# Side-chain changes in a nanobody against a Flavobacterium LTXXQ motif family protein

The target was an LTXXQ motif family protein from Flavobacterium, possibly a single domain of it: MKKILAIFTFMLAFSLSAQAQDKKVSPESKGRQEAVELVDYLKLNSSDLENFSKLFQYKHEMMADPNLSAERKKEVSVIMERKIEGTLEPAQMEKLRANKALLEKLTH

The starting nanobody, numbered sequentially along its chain, was: DVQLQASGGGSVQAGGSLRLSCVASQNVSSFDTMGWYRQVPGSQRERVALIWFGSTYYAGSVEGRFTISRDNAKNSIYLQMNNLKPEDSAVYYCRAVGYDLYWGQGTQVTVSS

Computed backbone of the complex, before any changes:
């Protein structure tokens, strides 16, 4: 049974009212989901999960700006790839680049 | 055209300590990620310690023994390495992430048993 979970729970995405739909699609939630995918793919640790969650949250916060031009979004994507690469080992980044779909998701 | 110069490597006996330094040619506050990697011959570089997003990462094999720090006034980062073990022997590289990606030259650490 739900208590006050409507404030912070993600489980209601399928039966969303207008106010509830944001938990599944918030920059924080999207960033965490992407960090989980990366950590699972590269077998990273819990410290990486927390740090990549923050990185991807900031990406989504920047991308959500309605005034952000298409050119600026492209610059953000380039910067995101550099930030990911700079925090991984070279072998890990090589493995990530071989998964083009995941890399595209994490940088856009 | 950022240059990173690493120093402080050397030879020590197991249980000893070393402090690595990495000096940047530009303001280190412009880098959102800096840290140390190491490489043993025949292997790729592995992460040792990073500072990013106001927090730190340590490889499990060094946690509790190594400490990374940043001194913006000296444009430097440091790696304090305590209770060194033979398996810590490697070439250590500093790394910076800003607008571009940068590597320093390596400094050799050799720990004898």
């Amino acid at each position: 049974m739900k208590k006050i979970l409507a404030i912070f729970t993600f489980m209601l995405a399928f039966s969303l009212s207008a106010q509830a739909q944001d938990k599944k699609v918030s920059p924080e939630s999207k960033g965490r989901q992407e960090a989980v995918e990366l950590v699972d793919y590269l077998k990273l640790n819990s410290s990486d999960l927390e740090n990549f969650s923050k990185l991807f949250q900031y990406k989504h916060e920047m991308m959500a700006d309605p005034n952000l031009s298409a050119e600026r979004k492209k610059e953000v994507s380039v910067i995101m790839e550099r930030k990911i690469e700079g925090t991984l080992e070279p072998a890990q980044m090589e493995k990530l680049r071989a998964n083009k779909a995941l890399l595209e998701k994490l940088t856009h | 055209d950022v240059q990173l110069q690493a120093s402080g490597g050397g030879s020590v006996q197991a249980g000893g300590s070393l402090r690595l330094s990495c000096v940047a040619s530009q303001n280190v506050s412009s880098f959102d990620t800096m840290g140390w990697y190491r490489q043993v011959p025949g292997s790729q570089r592995e992460r040792v310690a990073l500072i990013w997003f106001g927090s730190t990462y340590y490889a499990g094999s060094v946690e509790g023994r190594f400490t990374i720090s940043r001194d913006n006034a000296k444009n430097s980062i440091y790696l304090q390495m305590n209770n060194l073990k033979p398996e810590d022997s490697a070439v250590y590289y500093c790394r910076a992430v800003g607008y571009d990606l940068y590597w320093g030259q390596g400094t050799q650490v050799t720990v004898s048993s």

All structures and outcomes below were predicted by a structural model and, though plausible, have not been verified by experiment.

## W52->F

The first mutant shrank the aromatic side chain of binder W52, in CDR2, which lay against target N51, F52 and T87. It ranked worse than the starting sequence. The phenylalanine reached target N51 and L55, but neither it nor binder T33 now touched target T87. Poorer coverage of that threonine may have been the cost in this background.

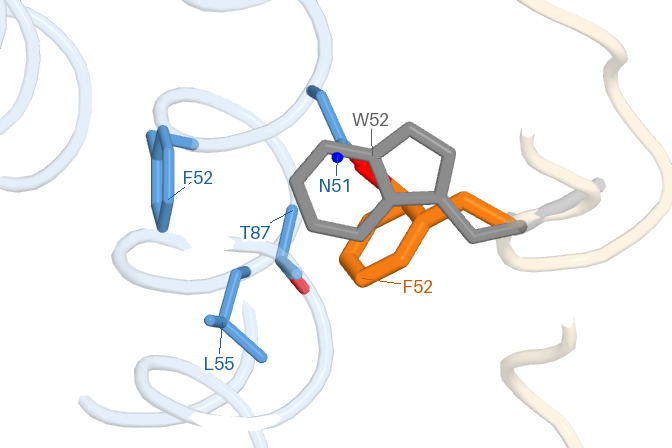
W52->F near target N51, F52, L55 and T87, with the old side chain in gray, the new one in orange and target residues in blue. Here and below, any dashes link polar atoms that lie close in one sampled model; the description keeps to bonds found in a majority of the models.

## W52->Y/D100->K/L101->F

The same tryptophan became tyrosine, alongside changes to two CDR3 residues: D100, which formed a salt bridge with target R82, and L101, which rested on target R82 and E85. The calculation disfavored the combination. Binder Y52 hydrogen-bonded to target D48 and N51, and F101 kept the leucine's partners, but K100 found no lasting contact. Replacing an acid with a positive charge near an arginine was a plausible cause, although it was not tested alone.

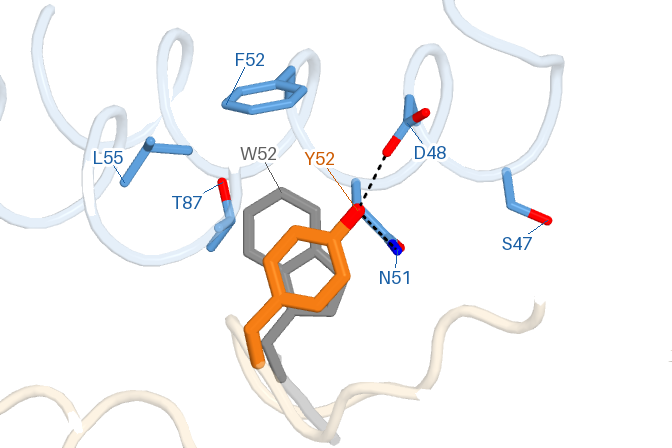
W52->Y among target D48, N51, F52 and T87.

## L50->T/T56->Y/Y57->H

In CDR2, L50 leaned on target T87, T56 grazed target S47, and Y57 lay against target D48. Changing all three gave a mutant that ranked worse than the parent sequence. Binder H57 hydrogen-bonded to target N51, whereas T50 and Y56 made no consistent contact. Target T87 lost its packing with binder positions 33 and 50, which may have outweighed the new bond.

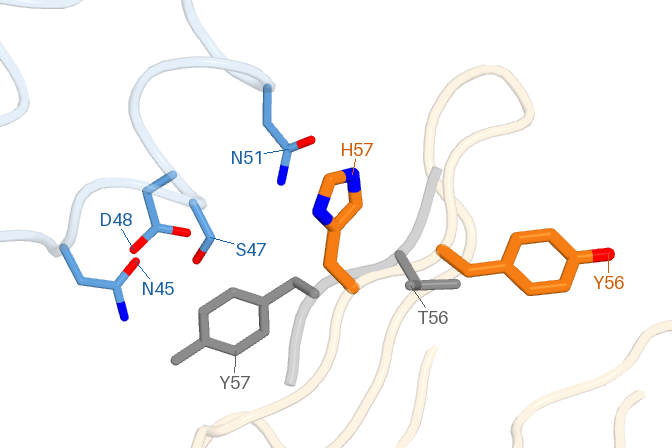
Y57->H and T56->Y with target N45, S47, D48 and N51.

## T33->I

Binder T33, a CDR1 residue touching target T87, was replaced by isoleucine. This mutant ranked better and became the parent sequence. I33 kept the contact, and binder W52 additionally reached target L55. Isoleucine preserves threonine's branched shape while exchanging its hydroxyl for hydrocarbon, which probably suited a partly buried site.

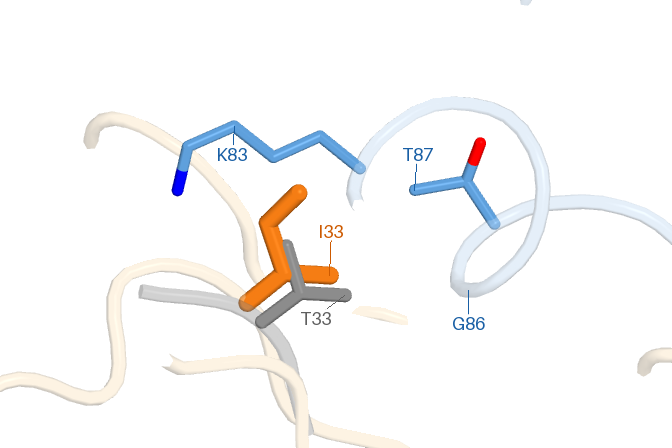
T33->I beside target K83, G86 and T87.

## W52->E/Y57->F/L101->R

Charged residues replaced binder W52, which covered target N51, F52, L55 and T87, and binder L101, which met target R82 and E85. Binder Y57, against target N45 and D48, lost its hydroxyl. The result was strongly disfavored, and the nanobody could not be placed reliably on the target. An acid at a partly hydrophobic site and an arginine facing target R82 were both possible causes.

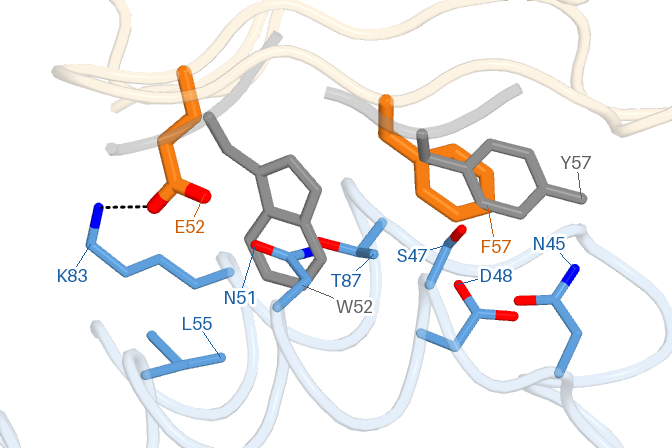
Y57->F and W52->E near target N45, D48, N51, L55 and T87.

## L101->I

Binder L101, lying along target R82 and E85, was exchanged for its isomer. The mutant ranked far worse. I101 touched the same residues, while in the framework Y37 lost its packing on target L88 and Q44 its bond to the backbone of target A91. Branching nearer the main chain may have shifted CDR3, but the contacts did not explain so large a penalty.

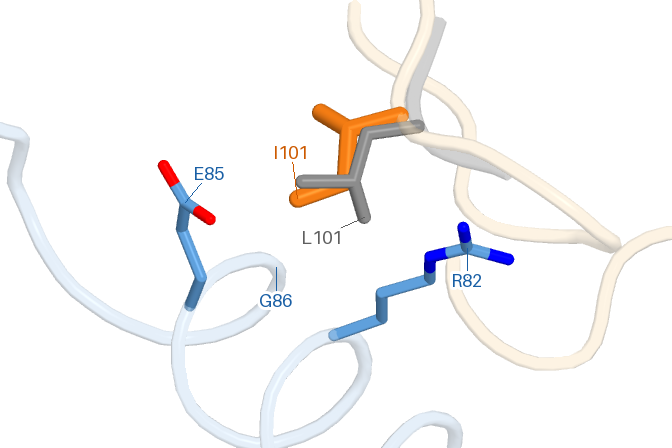
L101->I with target R82, E85 and G86.

## L50->H/F53->V/L101->Y

This mutant altered binder L50, which touched target T87, binder F53, which had no stable partner in the parent sequence, and binder L101, beside target R82 and E85. The calculation disfavored it heavily. Y101 retained its neighbors and added a hydrogen bond to target E85, but H50 only brushed target N51 and T87, and V53 remained unengaged. The loss of either leucine's nonpolar fit could have been responsible.

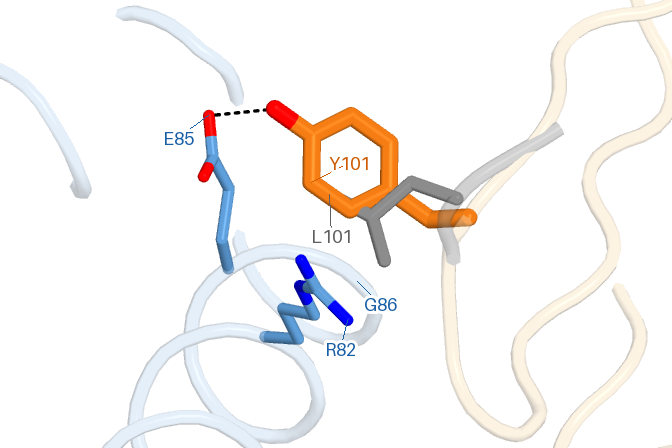
L101->Y next to target R82, E85 and G86.

## D32->N

In CDR1, D32 formed a salt bridge with target K83 and was changed to its neutral amide. The ranking was essentially unchanged, and the parent sequence was retained. N32 made no persistent contact, while binder I33 moved from target T87 to K83 and G86. The salt bridge apparently contributed little, or the new packing offset its loss.

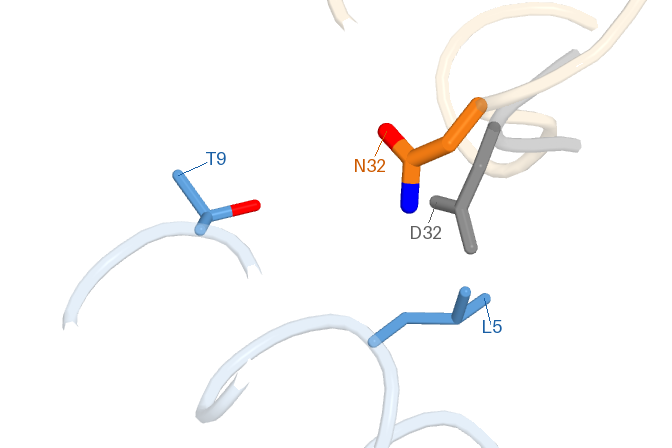
D32->N, with the old binder superimposed on the new pose and target L5 and T9 drawn.

## R95->F

Phenylalanine replaced R95, a CDR3 residue in marginal contact with target E85 and G86. The mutant ranked worse. The ring settled on target G86, but binder V97 lost its own contact there, and binder R47 and Y57 no longer packed against target L88 and D48, respectively. A rigid ring may have displaced useful packing, and it could not donate hydrogen bonds to the nearby backbone.

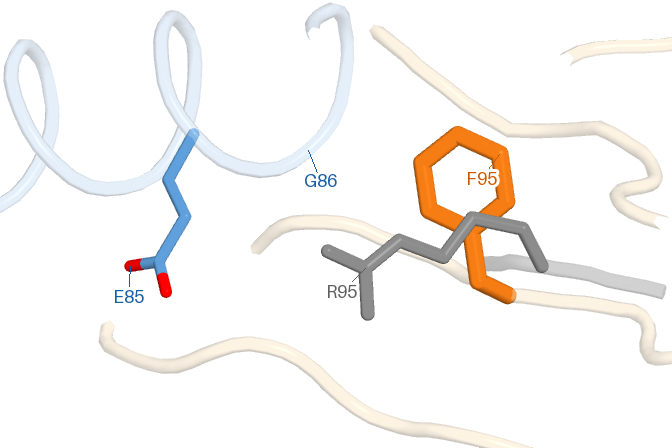
R95->F beside target E85 and G86.

## I33->Q

Binder I33, resting on target T87, was changed to glutamine. The calculation strongly disfavored this change and gave no dependable binding geometry. Together with the threonine comparison, this suggested that the site preferred a compact hydrophobic side chain to a polar one, especially a long, flexible one.

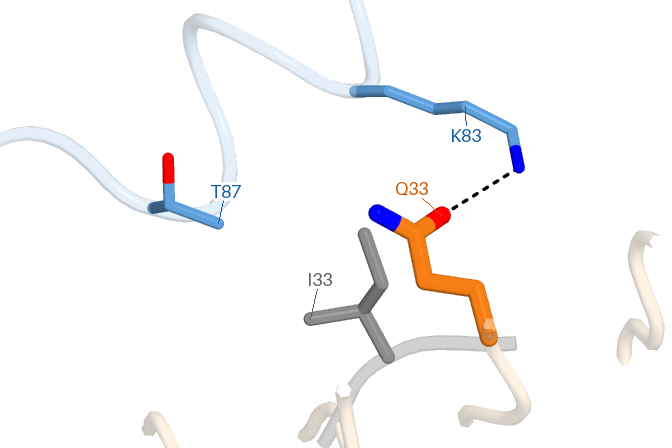
I33->Q near target K83 and T87.

## R95->E

The charge of binder R95, at the edge of target E85 and G86, was reversed. This mutant ranked far worse, and its position on the target was uncertain. Glutamate would face target E85 and nearby backbone carbonyls, so electrostatic repulsion was a likely reason.

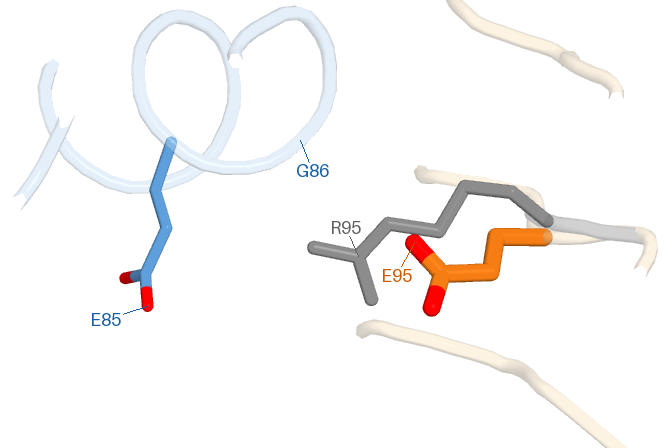
R95->E overlaid on the parent sequence's pose, with target E85 and G86.

## W52->F with I33 present

Binder W52, in contact with target N51, F52, L55 and T87, was again changed to phenylalanine, now in a parent sequence carrying I33. The change was favored by the calculation and carried forward. Binder F52 lay against target N51 and T87, binder I33 shifted from target T87 to K83, and binder Y57 gained packing on target S47 and a hydrogen bond to N51.

Only position 33 distinguished this mutant from the first, so the value of phenylalanine depended on that residue. Isoleucine may have allowed the smaller ring to settle without leaving target T87.

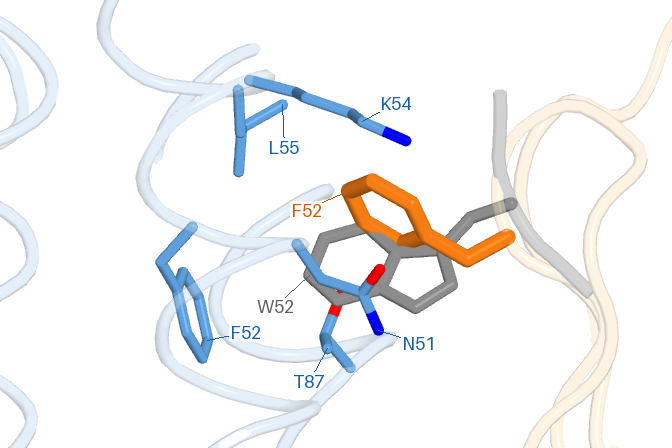
W52->F among target N51, F52, K54, L55 and T87.

## L50->Y/R95->K/V97->L

Binder L50, R95 and V97 were changed together. In the new parent sequence, L50 skimmed target N51, G86 and T87, and V97 fitted against target R82, K83 and G86. R95 now lay over target G86 and hydrogen-bonded to the backbone of E85 and L88. The mutant ranked far worse and yielded no trustworthy complex. Two larger side chains may have crowded the close approach to the target's glycine, and lysine is less able than arginine to bridge separate carbonyls.

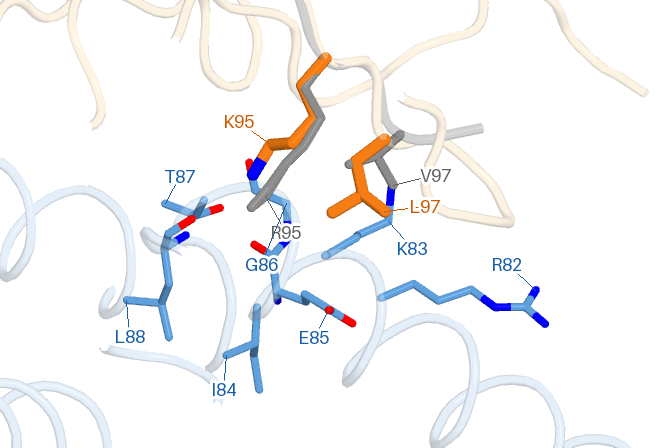
R95->K and V97->L overlaid on the parent sequence's pose, along target R82 to L88.

## F52->T

Threonine replaced binder F52, whose ring spanned target N51 and T87. The calculation disfavored the change. T52 hydrogen-bonded to target N51 but did not reach T87, and binder Y57 lost its contacts with target S47 and N51. A small polar residue seemed unable to fill the space between the two helical segments as a ring did.

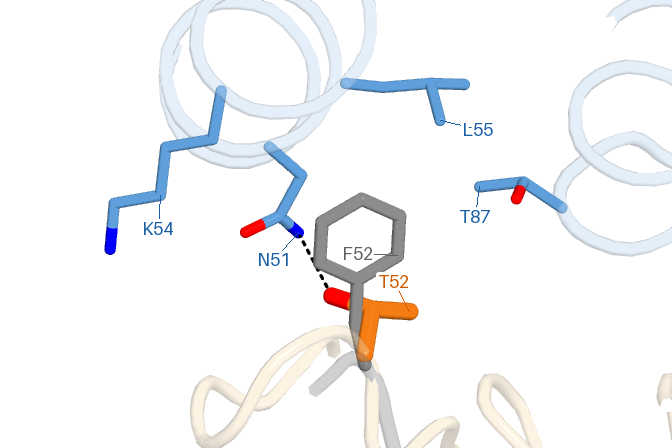
F52->T with target N51, K54, L55 and T87.

## S55->N/T56->I/Y57->Q

Three consecutive CDR2 residues were changed. S55 and T56 had no regular partners, while Y57 touched target S47 and N51 and hydrogen-bonded to the latter. The mutant ranked better and was adopted as the parent sequence. Binder Q57 stayed against target S47 and formed hydrogen bonds with N45 and D48. Binder N55 only grazed target N51 and K54, I56 remained unengaged, and binder L101 regained packing on target R82. Glutamine's flexible amide plausibly suited this polar patch, although this mutant alone could not separate the three changes.

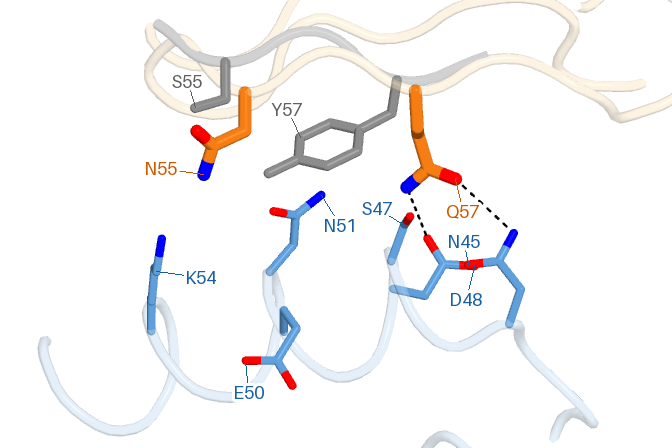
Y57->Q and S55->N near target N45, S47, D48, N51 and K54.

## N55->G/G98->Q/L101->S

This mutant changed binder N55, lightly touching target N51 and K54, and two CDR3 residues: G98, just within reach of target K83, and L101, against target R82 and E85. It was sharply disfavored, with no well-defined placement on the target. Serine would remove most of the leucine's packing surface, and adding a glycine to one loop while removing one from another could have reshaped both.

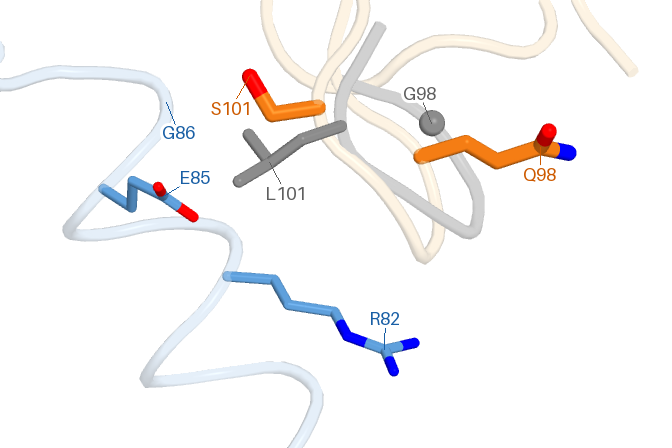
L101->S and G98->Q with target R82, E85 and G86.

## Q57->Y

Binder Q57, which bonded to target N45 and D48 and touched S47, was returned to tyrosine, with binder N55 and I56 kept. The reversion ranked worse. Tyrosine resumed its contacts with target S47 and N51, but the bonds to N45 and D48 disappeared, as did the packing of binder L101 on target R82. This isolated a benefit of glutamine in this background, probably from its hydrogen bonds.

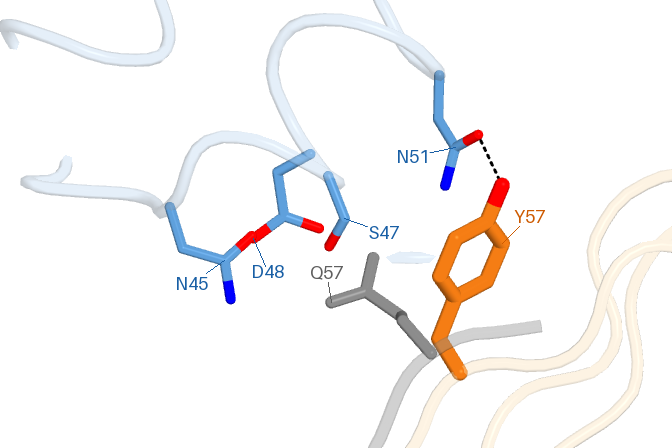
Q57->Y beside target N45, S47, D48 and N51.

## The final sequence and the target's preferences

The best design carried T33->I/W52->F/S55->N/T56->I/Y57->Q. It ranked far better than the starting nanobody, and its interface was predicted with confidence.

Its sequence was: DVQLQASGGGSVQAGGSLRLSCVASQNVSSFDIMGWYRQVPGSQRERVALIFFGNIQYAGSVEGRFTISRDNAKNSIYLQMNNLKPEDSAVYYCRAVGYDLYWGQGTQVTVSS

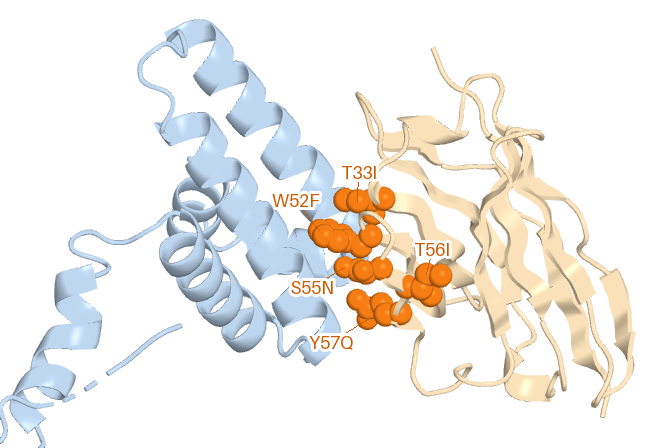
The final complex, with the target in pale blue, the binder in pale orange and side chains that differ from the start as orange spheres.

The predictions favored nonpolar side chains of closely matched size against the target helix running from R82 to T87. In the binder, these were isoleucine at 33, leucine at 101 and an aromatic ring at 52, where phenylalanine surpassed tryptophan only with I33 present. Binder L50 and V97 were also retained, though they were changed only in combinations.

Around this packing, the model favored hydrogen-bonding side chains: glutamine at binder 57 for target N45 and D48, and arginine at binder 95 for the backbone of target E85 and L88. Framework Y37 and R47 bonded to the target backbone from G86 to E89, and R47 also paired with target D48, but neither was varied. Binder D100 and D32 formed salt bridges with target R82 and K83, respectively, although the latter appeared dispensable.

The calculation disfavored glutamine at binder 33, threonine at 52, an acid or a ring at 95, and every mutant that replaced L101, even with isoleucine. Several disfavored mutants gained a hydrogen bond, which suggested that such bonds were worth adding only where the surrounding packing and charge pairing were preserved.